# Reshaping a minibinder against ribonuclease Z

The surface covered by the binder was a largely hydrophobic stretch of β-strands, bordered by loops bearing charged and polar side chains. It belonged to a gammaproteobacterial ribonuclease Z, possibly one domain of the protein. The 64-residue minibinder lay against it with its first and third helices.

Target sequence: MGLKIASHVKDISYTSVQPVLVYQDQEMKITALGIPHGDVPCLAYRIETAQGTIVISADQNGSNRAFIPFAKGADILVMPLAIDENADKGSKFMHAAPDVVGKVAAEINPKVLVLNHFMGKGLRLKDQSVNIVKQYYHGQVYTSRDLSCFPDFISQ

Starting binder: MSSEERPIQFLIPILIELLRSFGNKDEAEEAIKEVQENIKKGNPPPLFKALIKAVLNYVARESQ

The two are predicted to dock like this:
Amino acid sequence: MGLKIASHVKDISYTSVQPVLVYQDQEMKITALGIPHGDVPCLAYRIETAQGTIVISADQNGSNRAFIPFAKGADILVMPLAIDENADKGSKFMHAAPDVVGKVAAEINPKVLVLNHFMGKGLRLKDQSVNIVKQYYHGQVYTSRDLSCFPDFISQ
Amino acid sequence: MSSEERPIQFLIPILIELLRSFGNKDEAEEAIKEVQENIKKGNPPPLFKALIKAVLNYVARESQ
């Protein structure tokens, strides 16, 4: 059996590279982008206003090439940092390690980076992981208390 | 609640935690209290916009 249900993965909208309009009025526009996260659909959100742009990502492993252009221009980027740099391959398949988070944030170059979703051993090693992120991303970095991930936004 | 408001309601807790993350806690706590009172009154769209403005105003102050 394995993980290989490639035809179903290709048909799932969370693998799309095209943002979807979620909400718009005269003051703001919210779009969403599907983020691959194993078999669980996750979303990133982009909130645009005249005062600035906020991008909030669900959990991801950092490999989605569509995420970077979706997030460009963000003043605030919120990214999960669930695992530490020494996590195993399985964990790195599901979550972005600190060096990956740092590199992605550097490419997007937001004014502010907020790191959340610390888990287990990653939480115990939070300070080390944040320092690794800062080797690549040189803007303002904050850590936030963890909130649950953003699964299943479309079906709820 | 309308389908257009469902994503907004989901994002409110995240925005509150962003305000808590950003430095001057007294100003953030006052904004959060005002926002929470409006949630109790059932005014989610103005509440969400106020949170967005508050979050972005902190970034504008911190950027050089």

All structures and effects on binding were computed, not measured. Each variant was built on the best design so far, the baseline, and compared with it. Residues belong to the binder unless labelled as the target's.

## Lys49 to Leu and Leu56 to Asp

Together, these replacements were a large predicted loss for binding, and no reliable pose emerged. In the third helix, Lys49 had formed salt bridges with target Asp25 and Glu27, while Leu56 had rested on target Gln51, Gly52 and Ile54. Removing a complementary charge and putting a carboxylate against a hydrophobic strand could both have been costly.

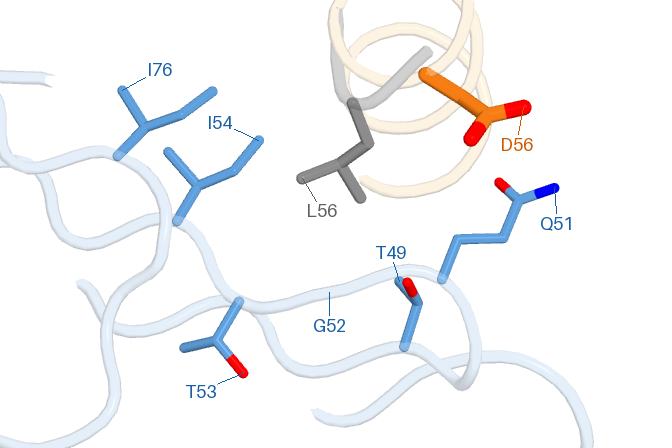
Leu56 to Asp, overlaid on the earlier pose near target Gln51, Gly52 and Ile54, with the old side chain gray, the new orange and target residues blue. Dashes in these pictures mark polar contacts in a single prediction; the discussion ignores those that don't recur across predictions.

## Leu15 to Phe and Ser21 to Arg

This pair loosened the binder's predicted hold and left its placement uncertain. In the first helix, Leu15 had only grazed target Ile54, and Ser21 had hydrogen-bonded to target Ser144. Either larger side chain may have crowded the interface.

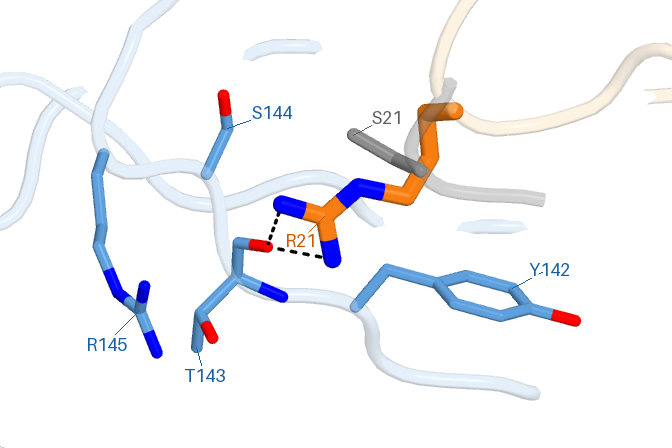
Ser21 to Arg near target Tyr142, Ser144 and Arg145.

## Pro13 to Glu and Glu17 to Ala

Carrying Glu13 and Ala17, the modelled complex appeared less stable, with no dependable pose. Pro13 had brushed target Leu147; Glu17 had packed against it and paired with target Arg145. Alanine could not form that salt bridge, a possible cause.

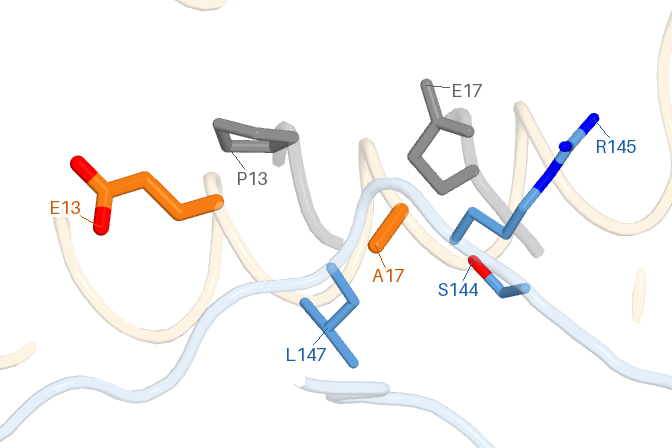
Glu17 to Ala and Pro13 to Glu near target Arg145 and Leu147.

## Pro13 to Trp and Phe22 to Tyr

These replacements were a severe predicted loss, and the binder could not be placed reliably. Phe22 had nestled among target Ile76, Val112, Val114 and Tyr142, where a hydroxyl might have lacked a hydrogen-bond partner. Bulky tryptophan at the lightly engaged position 13 was another suspect.

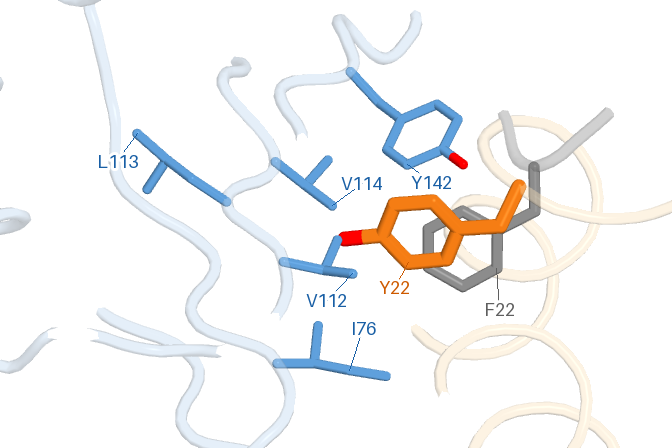
Phe22 to Tyr, overlaid on the earlier pose near target Ile76, Val112, Val114 and Tyr142.

## Glu4 to Asn and Phe22 to Tyr

With Asn4 and Tyr22, the predicted hold was looser and the pose unresolved. Glu4 had only skimmed target Tyr23. Suspicion therefore fell again on tyrosine in the hydrophobic patch, although it was never tested alone.

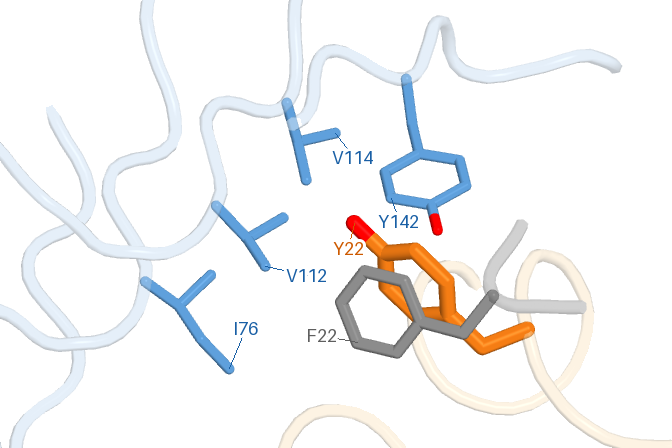
Phe22 to Tyr near target Ile76, Val112, Val114 and Tyr142.

## Pro7 to Ile and Ile14 to Val

Carrying Ile7 and Val14, the modelled complex appeared more stable, and this variant became the baseline. Ile7 kept proline's contact with target Val22 and also reached target Tyr45. Val14 stayed on target Ile56 and Phe150 but gave up target Leu147. The added packing, or restoring a backbone NH to the first helix, may have helped.

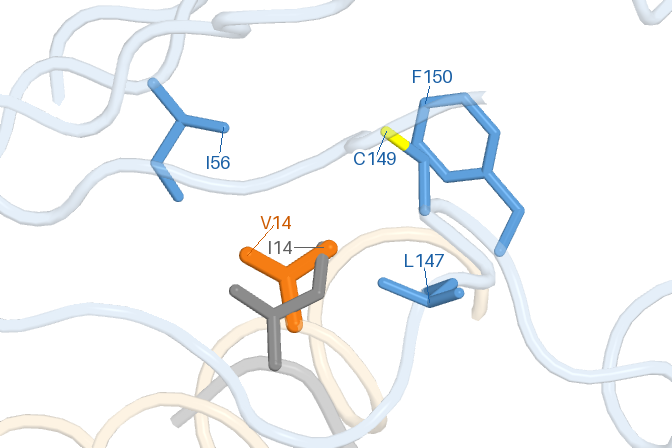
Ile14 to Val near target Ile56, Leu147 and Phe150.

## Gln9 to Asn and Leu18 to Pro

This pair was a large predicted loss and yielded no trustworthy pose. Gln9 had been peripheral, near target Ile154, whereas Leu18 had packed against target Val78 and Val114. Proline probably distorted the helix at an important contact.

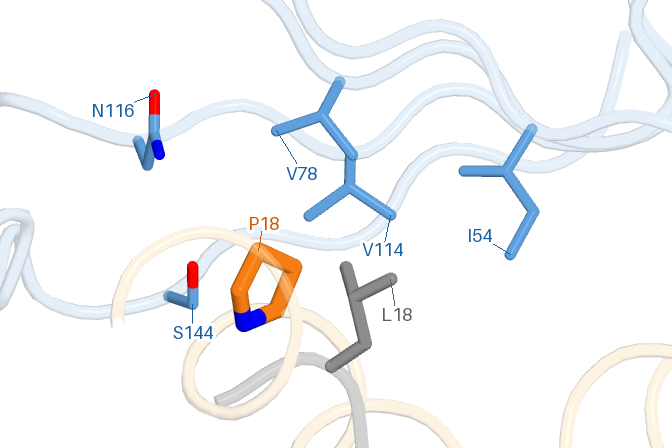
Leu18 to Pro near target Val78 and Val114.

## Glu17 to Asp and Ile52 to Ser

These replacements left the predicted hold about as it was, and were not kept. Glu17 had sat near the like charge of target Asp146; the shorter Asp17 hydrogen-bonded to target Ser144. Ser52 lost isoleucine's packing on target Met28 and Ile47, while Phe48 gained target Ile47 and Leu56 gained target Ile76. Gains and losses may have cancelled.

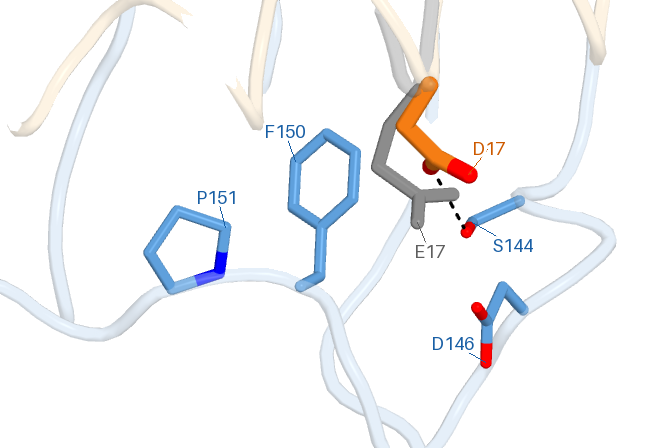
Glu17 to Asp near target Ser144 and Asp146.

## Leu18 to Val and Ile52 to Val

With both valines, the modelled complex appeared more stable, making this the new baseline. Val18 retained target Val78 and Val114, and Val52 added target Ile54 to its contacts with target Met28 and Ile47. Val55 reached target Ile76, though Phe22 lost target Val114. Smaller hydrophobic side chains perhaps let the helices settle better.

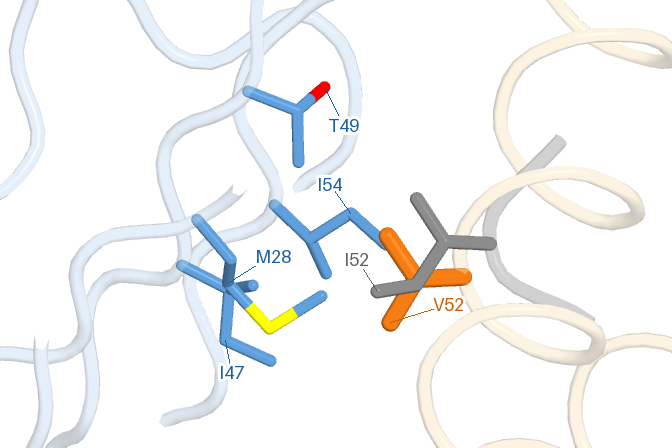
Ile52 to Val near target Met28, Ile47 and Ile54.

## Arg6 to Leu and Ser21 to Ala

This pair was binding-neutral in the prediction and was set aside. Arg6 had lacked a steady partner, and Leu6 merely grazed target Asp39. Ala21 exchanged serine's packing on target Ser144 for faint contacts, while Phe22 traded target Ile76 for target Val114. The serine hydroxyl seemed dispensable.

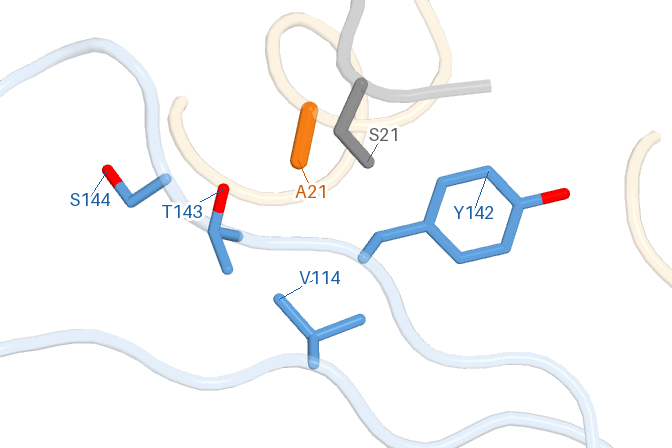
Ser21 to Ala near target Val114, Tyr142 and Ser144.

## Ile7 to Val

Valine left the predicted hold essentially unchanged, so Ile7 stayed. Both residues packed against target Val22 and Tyr45, and Phe10 now reached target Phe150. Either branched side chain apparently sufficed.

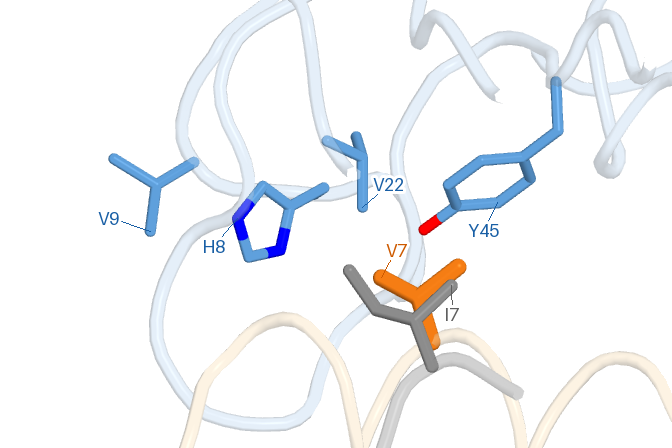
Ile7 to Val near target Val22 and Tyr45.

## Phe10 to Glu and Lys49 to Val

Carrying Glu10 and Val49, the modelled complex appeared less stable. Phe10 had no steady contact in this baseline, and Glu10 only brushed target Tyr45. Val49 packed on target Glu27 and Met28 but could not replace lysine's salt bridges to target Asp25 and Glu27, the likelier cost.

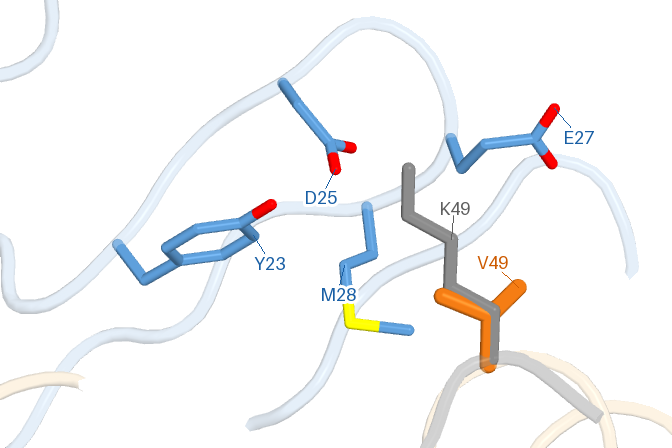
Lys49 to Val near target Asp25, Glu27 and Met28.

## Leu11 to Ser and Glu17 to Asp

These replacements were a predicted loss. Leu11 had packed against target Tyr45 and Ile56, whereas Ser11 scarcely reached the latter. Asp17 left target Arg145 and Asp146 to hydrogen-bond with target Ser144. Since Asp17 had appeared in a neutral variant, the lost leucine packing was the more plausible cause.

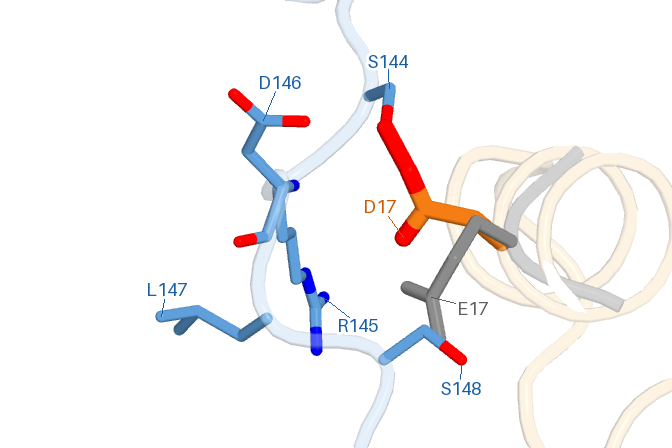
Glu17 to Asp near target Ser144, Arg145 and Asp146.

## Leu56 to Phe

Phenylalanine tightened the predicted hold and joined the baseline. It kept leucine's contacts with target Gln51, Gly52 and Ile54 and extended to target Thr53, Asp75 and Ile76. Elsewhere, Ile8, Phe10 and Pro45 gained packing while Phe22 and Val52 lost some. This lone replacement earned the credit, probably because its flat ring covered more surface.

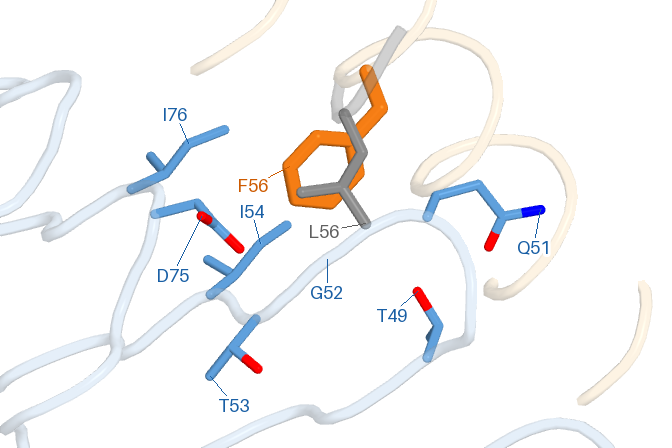
Leu56 to Phe near target Gln51, Ile54, Asp75 and Ile76.

## Phe10 to Tyr

Carrying Tyr10, the modelled complex appeared about as stable as the baseline, which stood. Phe10 had packed on target Phe153; tyrosine touched it and target Phe150 only lightly. That packing seemed to matter little.

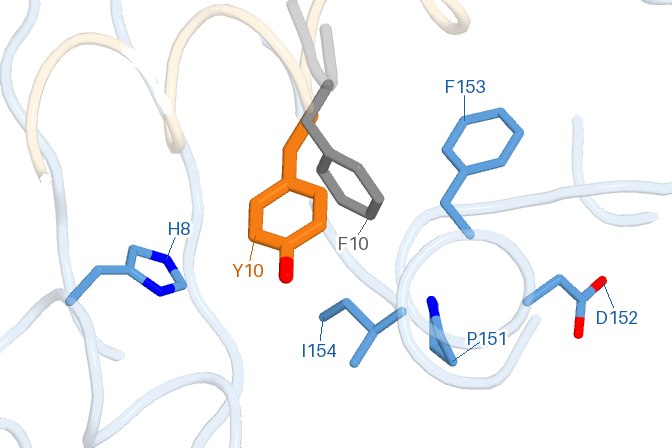
Phe10 to Tyr near target Pro151 and Phe153.

## Phe22 to Trp and Phe56 to Tyr

This pair was a large predicted loss. Trp22 still leaned on target Tyr142. Tyr56 hydrogen-bonded to the backbone of target Gln51 but lost target Thr53, Ile54 and Ile76. The first helix also rearranged its contacts, with Ile8 leaving target Tyr23 and Ile30. The new bond apparently did not offset the disturbed packing, though either ring could have been responsible.

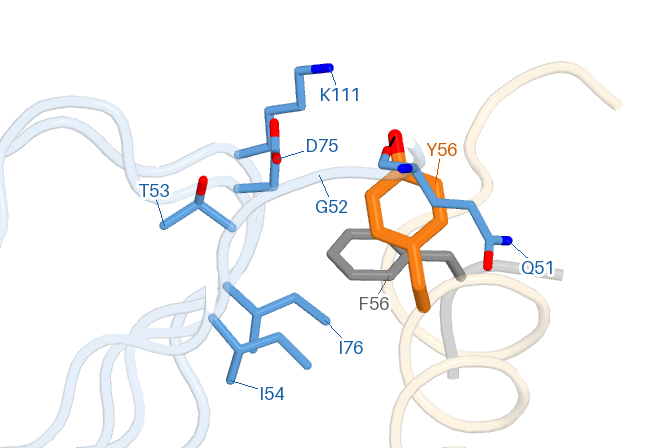
Phe56 to Tyr near target Gln51, Ile54 and Ile76.

## Gln9 to Tyr

Tyrosine loosened the predicted hold and was dropped. Neither side chain touched the target steadily, and although Glu4 lost target Val22, the contacts offered no clear explanation.

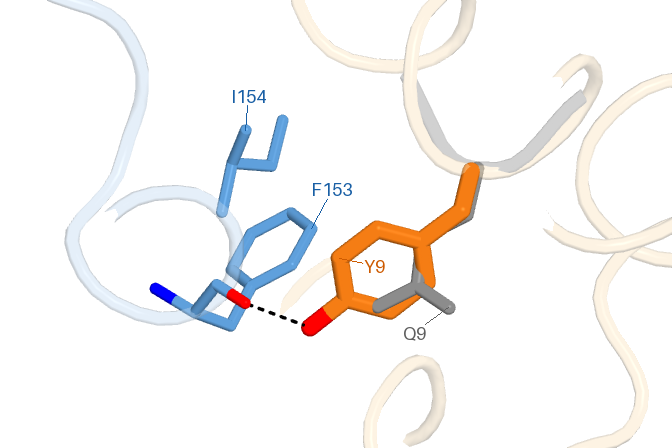
Gln9 to Tyr near target Phe153 and Ile154, with the old binder overlaid on the new pose.

## What the target wants from a binder

The best design carried Ile7, Val14, Val18, Val52 and Phe56. It had a confidently modelled interface and was predicted to bind far better than the start.

Final binder: MSSEERIIQFLIPVLIEVLRSFGNKDEAEEAIKEVQENIKKGNPPPLFKALVKAVFNYVARESQ

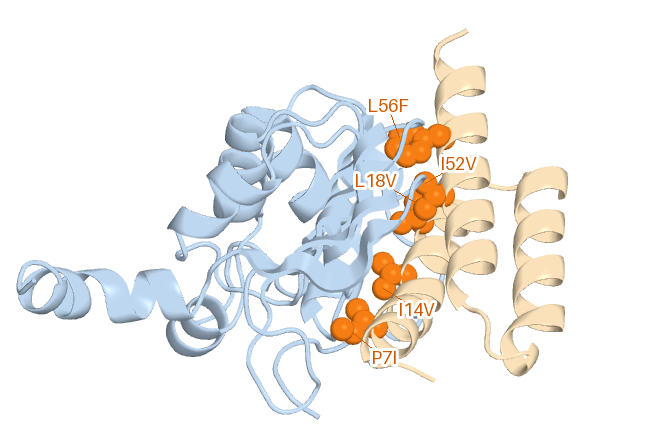
The final complex, with the target pale blue, the binder pale orange and side chains differing from the start as orange spheres.

The predictions favored compact hydrophobic side chains along the strands: isoleucine or valine at 7 against target Val22 and Tyr45, leucine at 11 against target Tyr45, and valines at 14, 18 and 52 against target Ile56, Val114 and Ile54, respectively. They favored phenylalanine at 56, across target Gln51 to Ile54 and Ile76, and at 22, beside target Tyr142. Lys49 suited the acidic edge at target Asp25 and Glu27, and an acid at 17 could hydrogen-bond to target Ser144.

The predictions discouraged proline at 18, serine at 11, an uncharged residue at 49, aspartate or tyrosine at 56, and larger or more polar rings at 22, all inferences from paired replacements. Tyrosine at 9 was disfavored on its own.